# Minibinder variants against Dnd system-associated protein 4

Target, Dnd system-associated protein 4 from Gammaproteobacteria: MRRSRLMAEMFDWRELSVYRDVRFESLEERFCSTKGAESDTRIFKTVKELMVLAALVGYQLGEYEPLKSKTHATPIKLGTYAKTGHDAYIYLIALAKEPSLDMLKDENLRDAIGIFEGYCNSGLKHIDSWIMNNIGEPLVTNILFNQTLKYLIENE

Starting binder: HESLQYVVKYLKIILSIALLKELRKLALDNDDDEEVGDRLKYAIKQITPFMYEFFRSFKKEDKKKQ

All structures and binding effects described here were predicted by computation, not measured.

## 1. V8F/L15T/E22F

In the binder's first helix, V8 rested on target I43, F44 and L53, L15 on target L56, V57, Q60 and T148, and E22 hydrogen-bonded to target Y59. Versus the starting sequence, V8F/L15T/E22F was predicted to bind far worse. No reliable bound structure emerged. A short, polar threonine may have suited the largely hydrophobic patch poorly, though either phenylalanine could also have interfered.

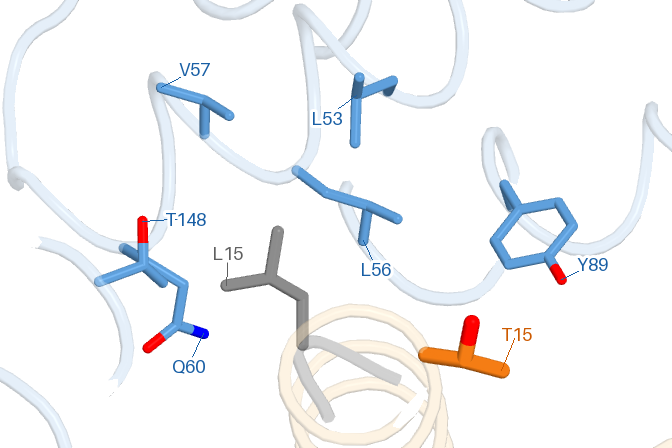
L15T laid onto the starting pose, with the old side chain gray, the new one orange and target residues, including L56, V57 and T148, blue. The close-ups each come from a single predicted structure, whose polar contacts are dashed; the text counts only contacts that most of the models share.

## 2. Y10F/S16I/L19Y

Binder Y10 had no persistent target contact, S16 grazed target L56 and Y89, and L19 lay against target Y59, L92 and I93. Variant Y10F/S16I/L19Y was predicted to be strongly affinity-lowering. Its placement was uncertain, but tyrosine may have been too bulky for the leucine's site.

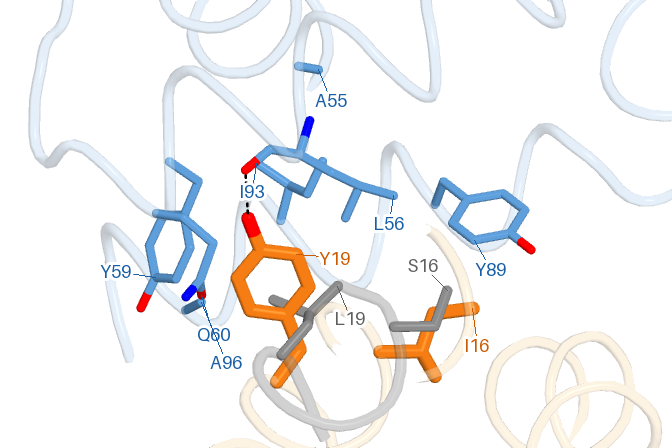
L19Y and S16I beside target L56, Y59, Y89 and I93.

## 3. S16E/L23V/A43K

Binder S16 skimmed target L56 and Y89, and L23 met target L92, L95 and A96. In the second helix, A43 sat against target A88, Y91 and L92. When S16E/L23V/A43K was introduced into the parent sequence, predicted binding declined sharply. No convincing complex formed, plausibly because two charges had been placed against mostly nonpolar surfaces.

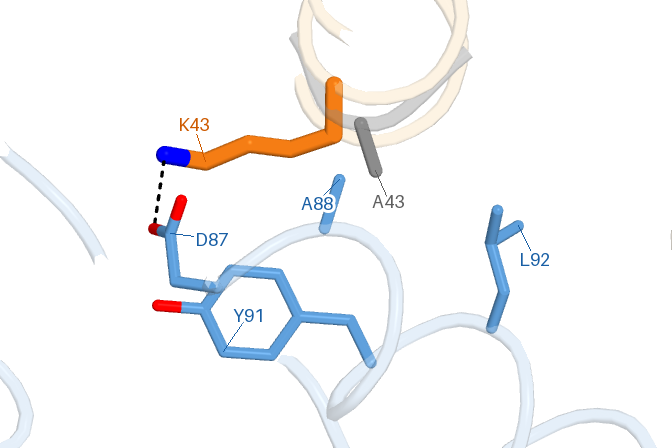
A43K with target D87, A88, Y91 and L92.

## 4. Y42M/A43L/I44F

Binder Y42 hydrogen-bonded to target D87 and leaned on Y91, A43 faced target A88, Y91 and L92, and I44 had no lasting contact. Versus the parent sequence, Y42M/A43L/I44F was expected to bind far worse. The binder could not be placed reliably. Methionine cannot replace the tyrosine hydroxyl, and leucine may have overfilled the alanine's space.

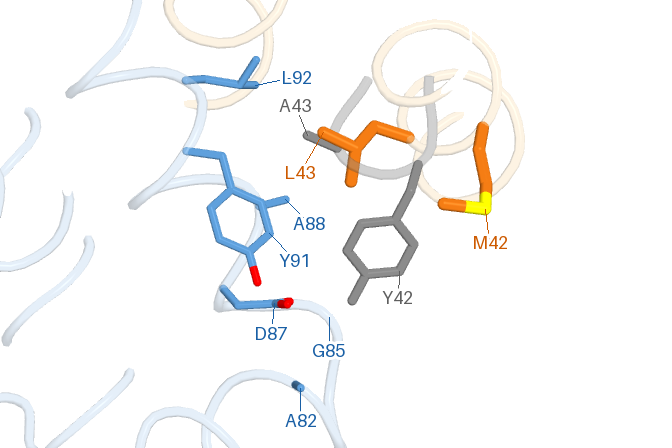
A43L and Y42M laid onto the parent pose, near target D87, A88, Y91 and L92.

## 5. Q5F/K12I/E22R/F50E

Binder Q5 hydrogen-bonded to the target's R42 backbone and touched I43, while E22 bonded to target Y59. Binder K12 only brushed target L53, L56, H86 and Y89, and F50 grazed that same tyrosine. Variant Q5F/K12I/E22R/F50E was computed to be affinity-enhancing and became the parent sequence.

F5 lay across target R42, I43, F44 and K45, and I12 settled against target V52, L53, L56 and Y89. R22 kept the bond to target Y59, while E50 made no stable contact. The added hydrophobic packing probably outweighed the contacts lost by binder L11 and L15 with target L53 and V57, respectively, although no mutation was tested alone.

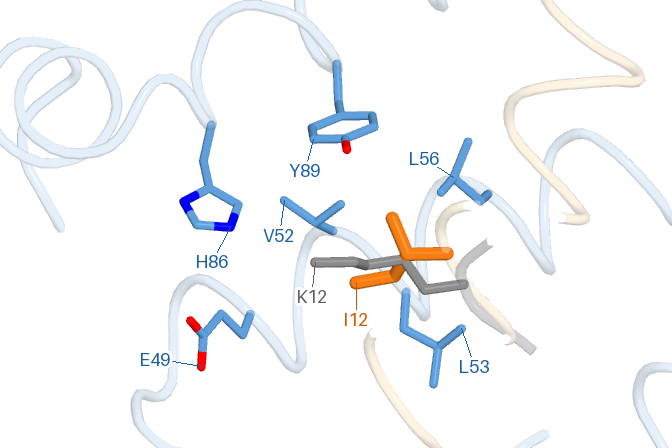
K12I among target V52, L53, L56 and Y89.

## 6. F5Y/S16P

Binder F5 covered target R42 through K45, and S16 lightly touched target L56 and Y89. When F5Y/S16P was introduced, modelled binding fell steeply. No dependable pose remained. Proline lacks a backbone NH and may have disrupted the first helix, but its effect could not be separated from that of the added tyrosine hydroxyl.

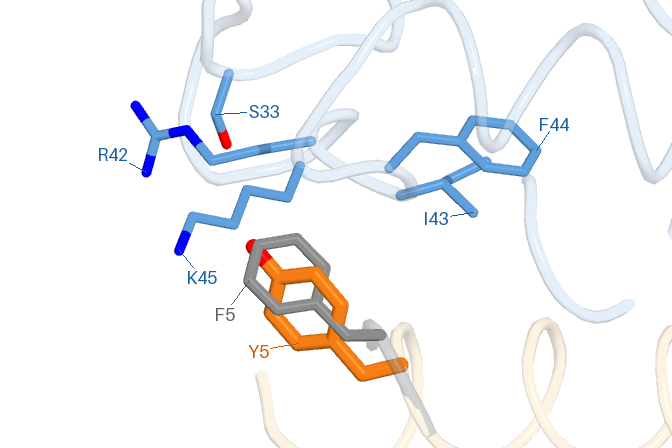
F5Y beside target R42, I43, F44 and K45.

## 7. F5M/L11M/R39S

Binder F5 spanned target R42 through K45, and L11 contacted target L144, F145 and T148. Binder R39 lay along target Y91, L104 and L109, hydrogen-bonding to the L104 backbone and forming a salt bridge with D106. Versus the parent sequence, F5M/L11M/R39S was predicted to bind far worse. The bound arrangement was unresolved. Serine was probably too short to replace arginine's network, and flexible methionines may have packed less firmly.

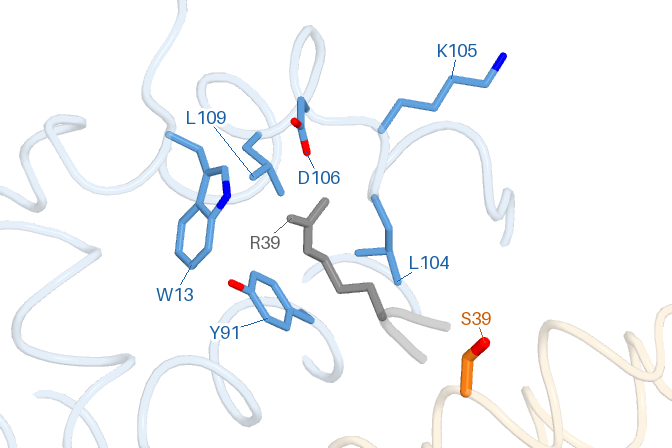
R39S laid onto the parent pose, with target Y91, L104, D106 and L109.

## 8. L4N/L11I/L23M

Binder L4 touched target I43 and T141, L11 met target L144, F145 and T148, and L23 met target L92, L95 and A96. Variant L4N/L11I/L23M was predicted to be affinity-enhancing and was carried forward.

All three positions kept their partners, and N4 added a hydrogen bond to the target's R42 backbone. Binder I47 gained target A88, while binder L19 lost target I93. The new bond may have helped, as may a better fit of the two nonpolar replacements.

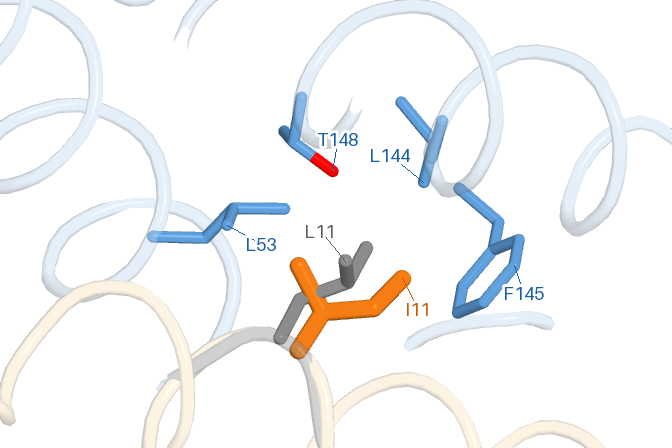
L11I with target L53, L144, F145 and T148.

## 9. V8I/G37T

Binder V8 now rested on target F44, and G37 had no consistent contact. When V8I/G37T was introduced, predicted binding improved, giving a new parent sequence. I8 stayed on target F44 and T37 just grazed target L101, so the contacts explained little. Isoleucine may have filled space better, or replacing glycine may have steadied the second helix.

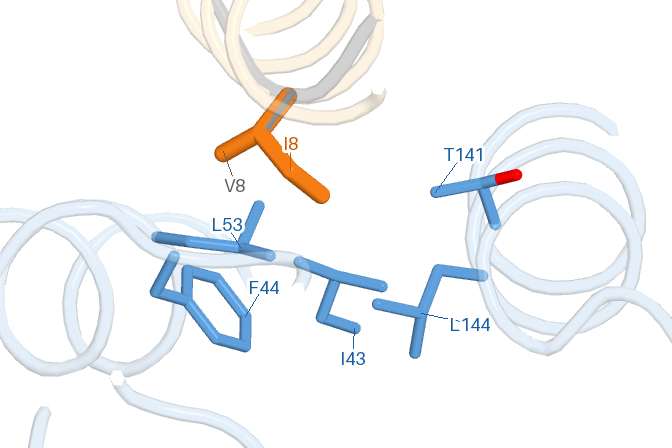
V8I near target I43, F44, L53 and L144.

## 10. V36Y/Q46I

Binder V36 contacted target L101, and Q46 lay over target G85 and A88. Versus the parent sequence, V36Y/Q46I was predicted to bind about equally well and was not retained. Both positions kept their partners, Y36 also reached target K105, and binder Y42 gained target A88. These extra contacts apparently offered little net benefit.

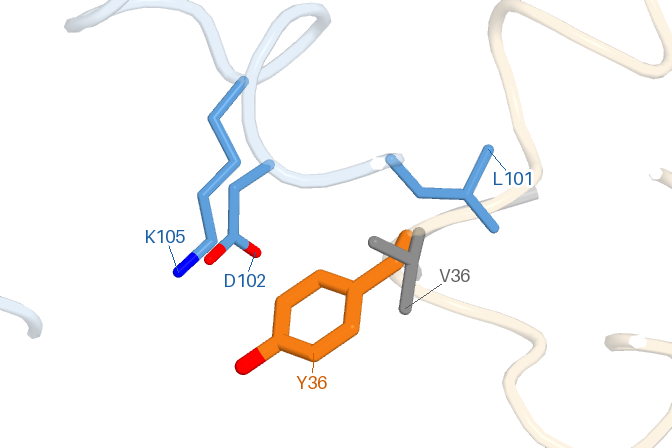
V36Y beside target L101, D102 and K105.

## 11. I11K/R39A/A43G

Binder I11 sat against target L144, F145 and T148, R39 bonded to target L104 and D106, and A43 met target A88, Y91 and L92. Variant I11K/R39A/A43G was computed to be strongly affinity-lowering. It yielded no trustworthy complex. Likely costs included a charge in a hydrophobic patch, the missing arginine bonds and a helix loosened by glycine.

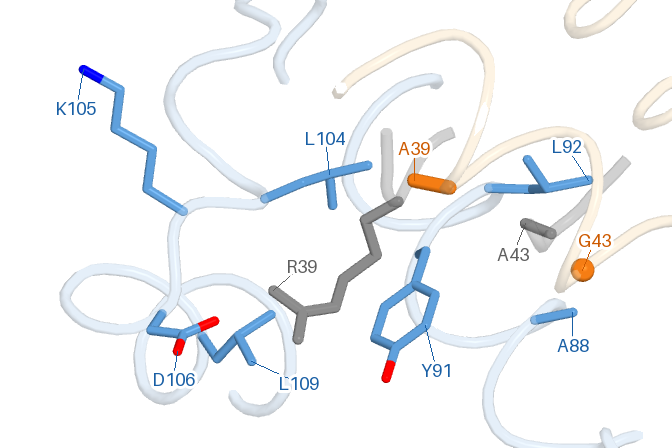
R39A and A43G laid onto the parent pose, near target A88, Y91, L104 and D106.

## 12. I17M/R39K/T48S

Binder I17 and T48 made no sustained contacts, whereas R39 engaged target Y91, L104, D106 and L109. When I17M/R39K/T48S was introduced, expected binding declined. K39 preserved the salt bridge and backbone hydrogen bond but lost target L109, and binder L40 lost target L95. Since M17 and S48 stayed off the interface, lysine's reduced packing was a plausible cause, despite new contacts by binder Y10 and L26.

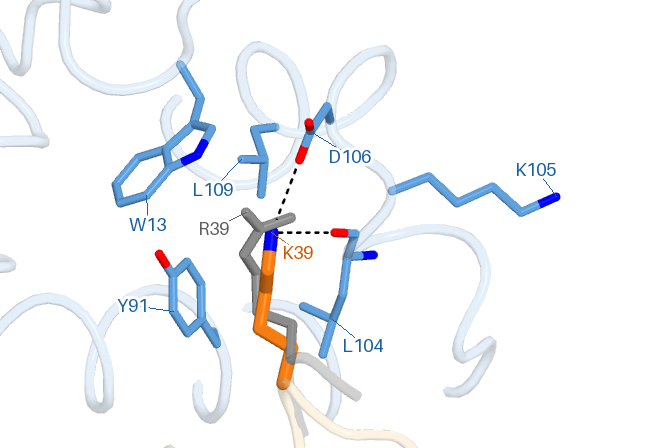
R39K with target Y91, L104, D106 and L109.

## 13. I14S/M23H

Binder I14 brushed target F145 and L152, and M23 nestled against target L92, L95 and A96. Versus the parent sequence, I14S/M23H was predicted to bind worse. S14 contacted target L152, while H23 kept its neighbours and hydrogen-bonded to the target's L92 backbone. Binder L15 traded target T148 for Q60. Placing polar groups against leucines may have cost more than the bond returned.

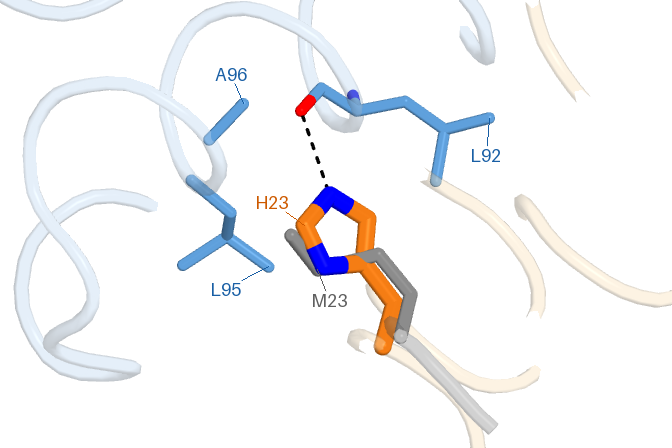
M23H against target L92, L95 and A96.

## 14. N4D/R39K/Y42Q

Binder N4 bonded to the target's R42 backbone, R39 to target L104 and D106, and Y42 to target D87. Variant N4D/R39K/Y42Q was modelled as strongly affinity-lowering. D4 lost its hydrogen bond, K39 retained only target Y91 and the D106 salt bridge, and Q42 disengaged. Aspartate lacks asparagine's side-chain donor and glutamine lacks tyrosine's ring, and a new backbone bond from binder H1 to target R42 apparently could not compensate.

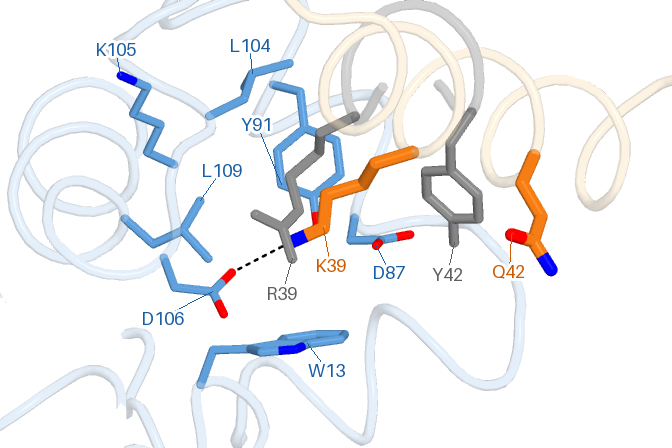
R39K and Y42Q near target D87, Y91, L104 and D106.

## 15. N4H/I8L/I14L/Q46Y

Binder N4 engaged target R42, I43 and T141, and I8 rested on target F44. Binder I14 skimmed target F145 and L152, and Q46 covered target G85 and A88. When N4H/I8L/I14L/Q46Y was introduced, predicted binding dropped sharply.

H4 kept only target T141, and L14 remained marginal. Yet L8 added target I43, and Y46 hydrogen-bonded to the target's T84 backbone. Losing the bond to target R42 may have mattered, but the contacts did not explain so large a decline.

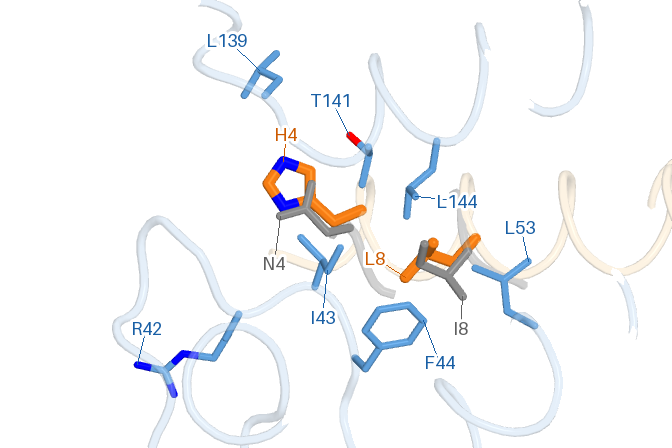
I8L and N4H beside target R42, I43, F44 and T141.

## 16. I8W/R22W

Binder I8 contacted target F44, and R22 hydrogen-bonded to target Y59 and the A96 backbone. Versus the parent sequence, I8W/R22W was expected to bind far worse. No clear binding mode emerged. Tryptophan may have been too large at position 8 and unable to reproduce both bonds at position 22.

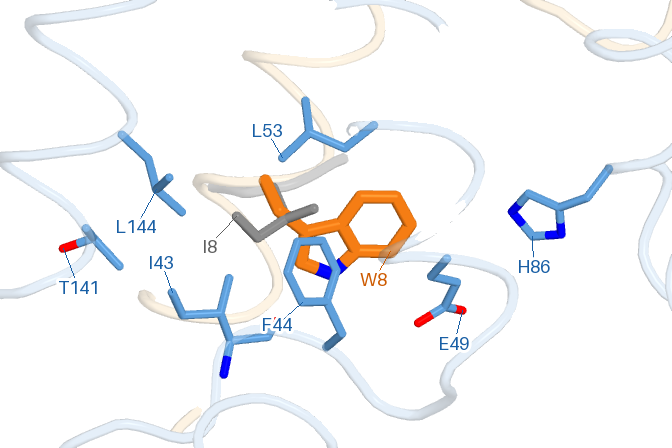
I8W among target I43, F44, L53 and L144.

## 17. L20V/L40G/Q46Y

Binder L20 grazed target L92, L40 pressed against target L95 and L101, and Q46 met target G85 and A88. Variant L20V/L40G/Q46Y was predicted to be strongly affinity-lowering. V20 engaged target L92, but G40 merely brushed target L104, Y46 had no stable partner, and binder D33 approached the like-charged target D102. Glycine probably left a hydrophobic gap and may have unsettled the second helix.

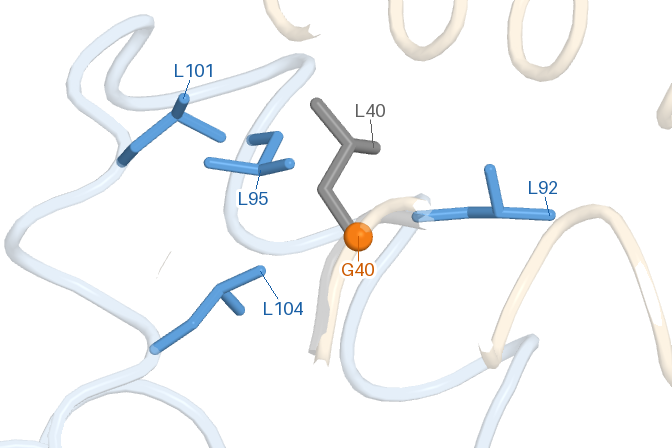
L40G with target L92, L95, L101 and L104.

## Final design and what the target favors

The best design was variant 9, which had accumulated L4N/Q5F/V8I/L11I/K12I/E22R/L23M/G37T/F50E. It was predicted to bind far better than the starting binder, with a confidently modelled interface.

Final sequence: HESNFYVIKYIIIILSIALLKRMRKLALDNDDDEEVTDRLKYAIKQITPEMYEFFRSFKKEDKKKQ

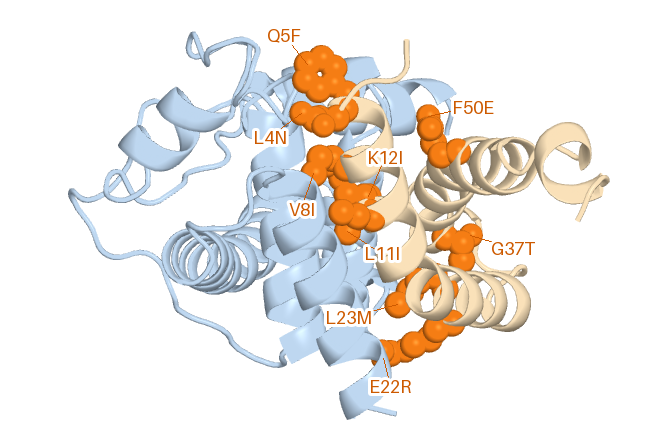
The final complex, with the target pale blue, the binder pale orange and side chains that differ from the start as orange spheres.

The predictions favored a hydrophobic face on the binder's first helix: an aromatic F5 and a medium-sized I8 at target F44, I11 at target L144 and F145, I12 and L15 around target L56, and L19 and M23 at target L92. Hydrogen-bond donors complemented it, with N4 reaching the target's R42 backbone and R22 reaching target Y59 and A96.

On the second helix, they favored arginine at 39 for both packing and the salt bridge to target D106, tyrosine at 42 for target D87 and Y91, a small alanine at 43, and nonpolar L40 and I47 against target leucines.

Because mutations always came in groups, the lessons for single positions remained inferences. The predictions argued against large rings at binder positions 8 and 19, bulk at 43, polar or charged groups on the hydrophobic face, replacing R39, and introducing proline or glycine into the helices. Extra contacts alone did not ensure better predicted binding.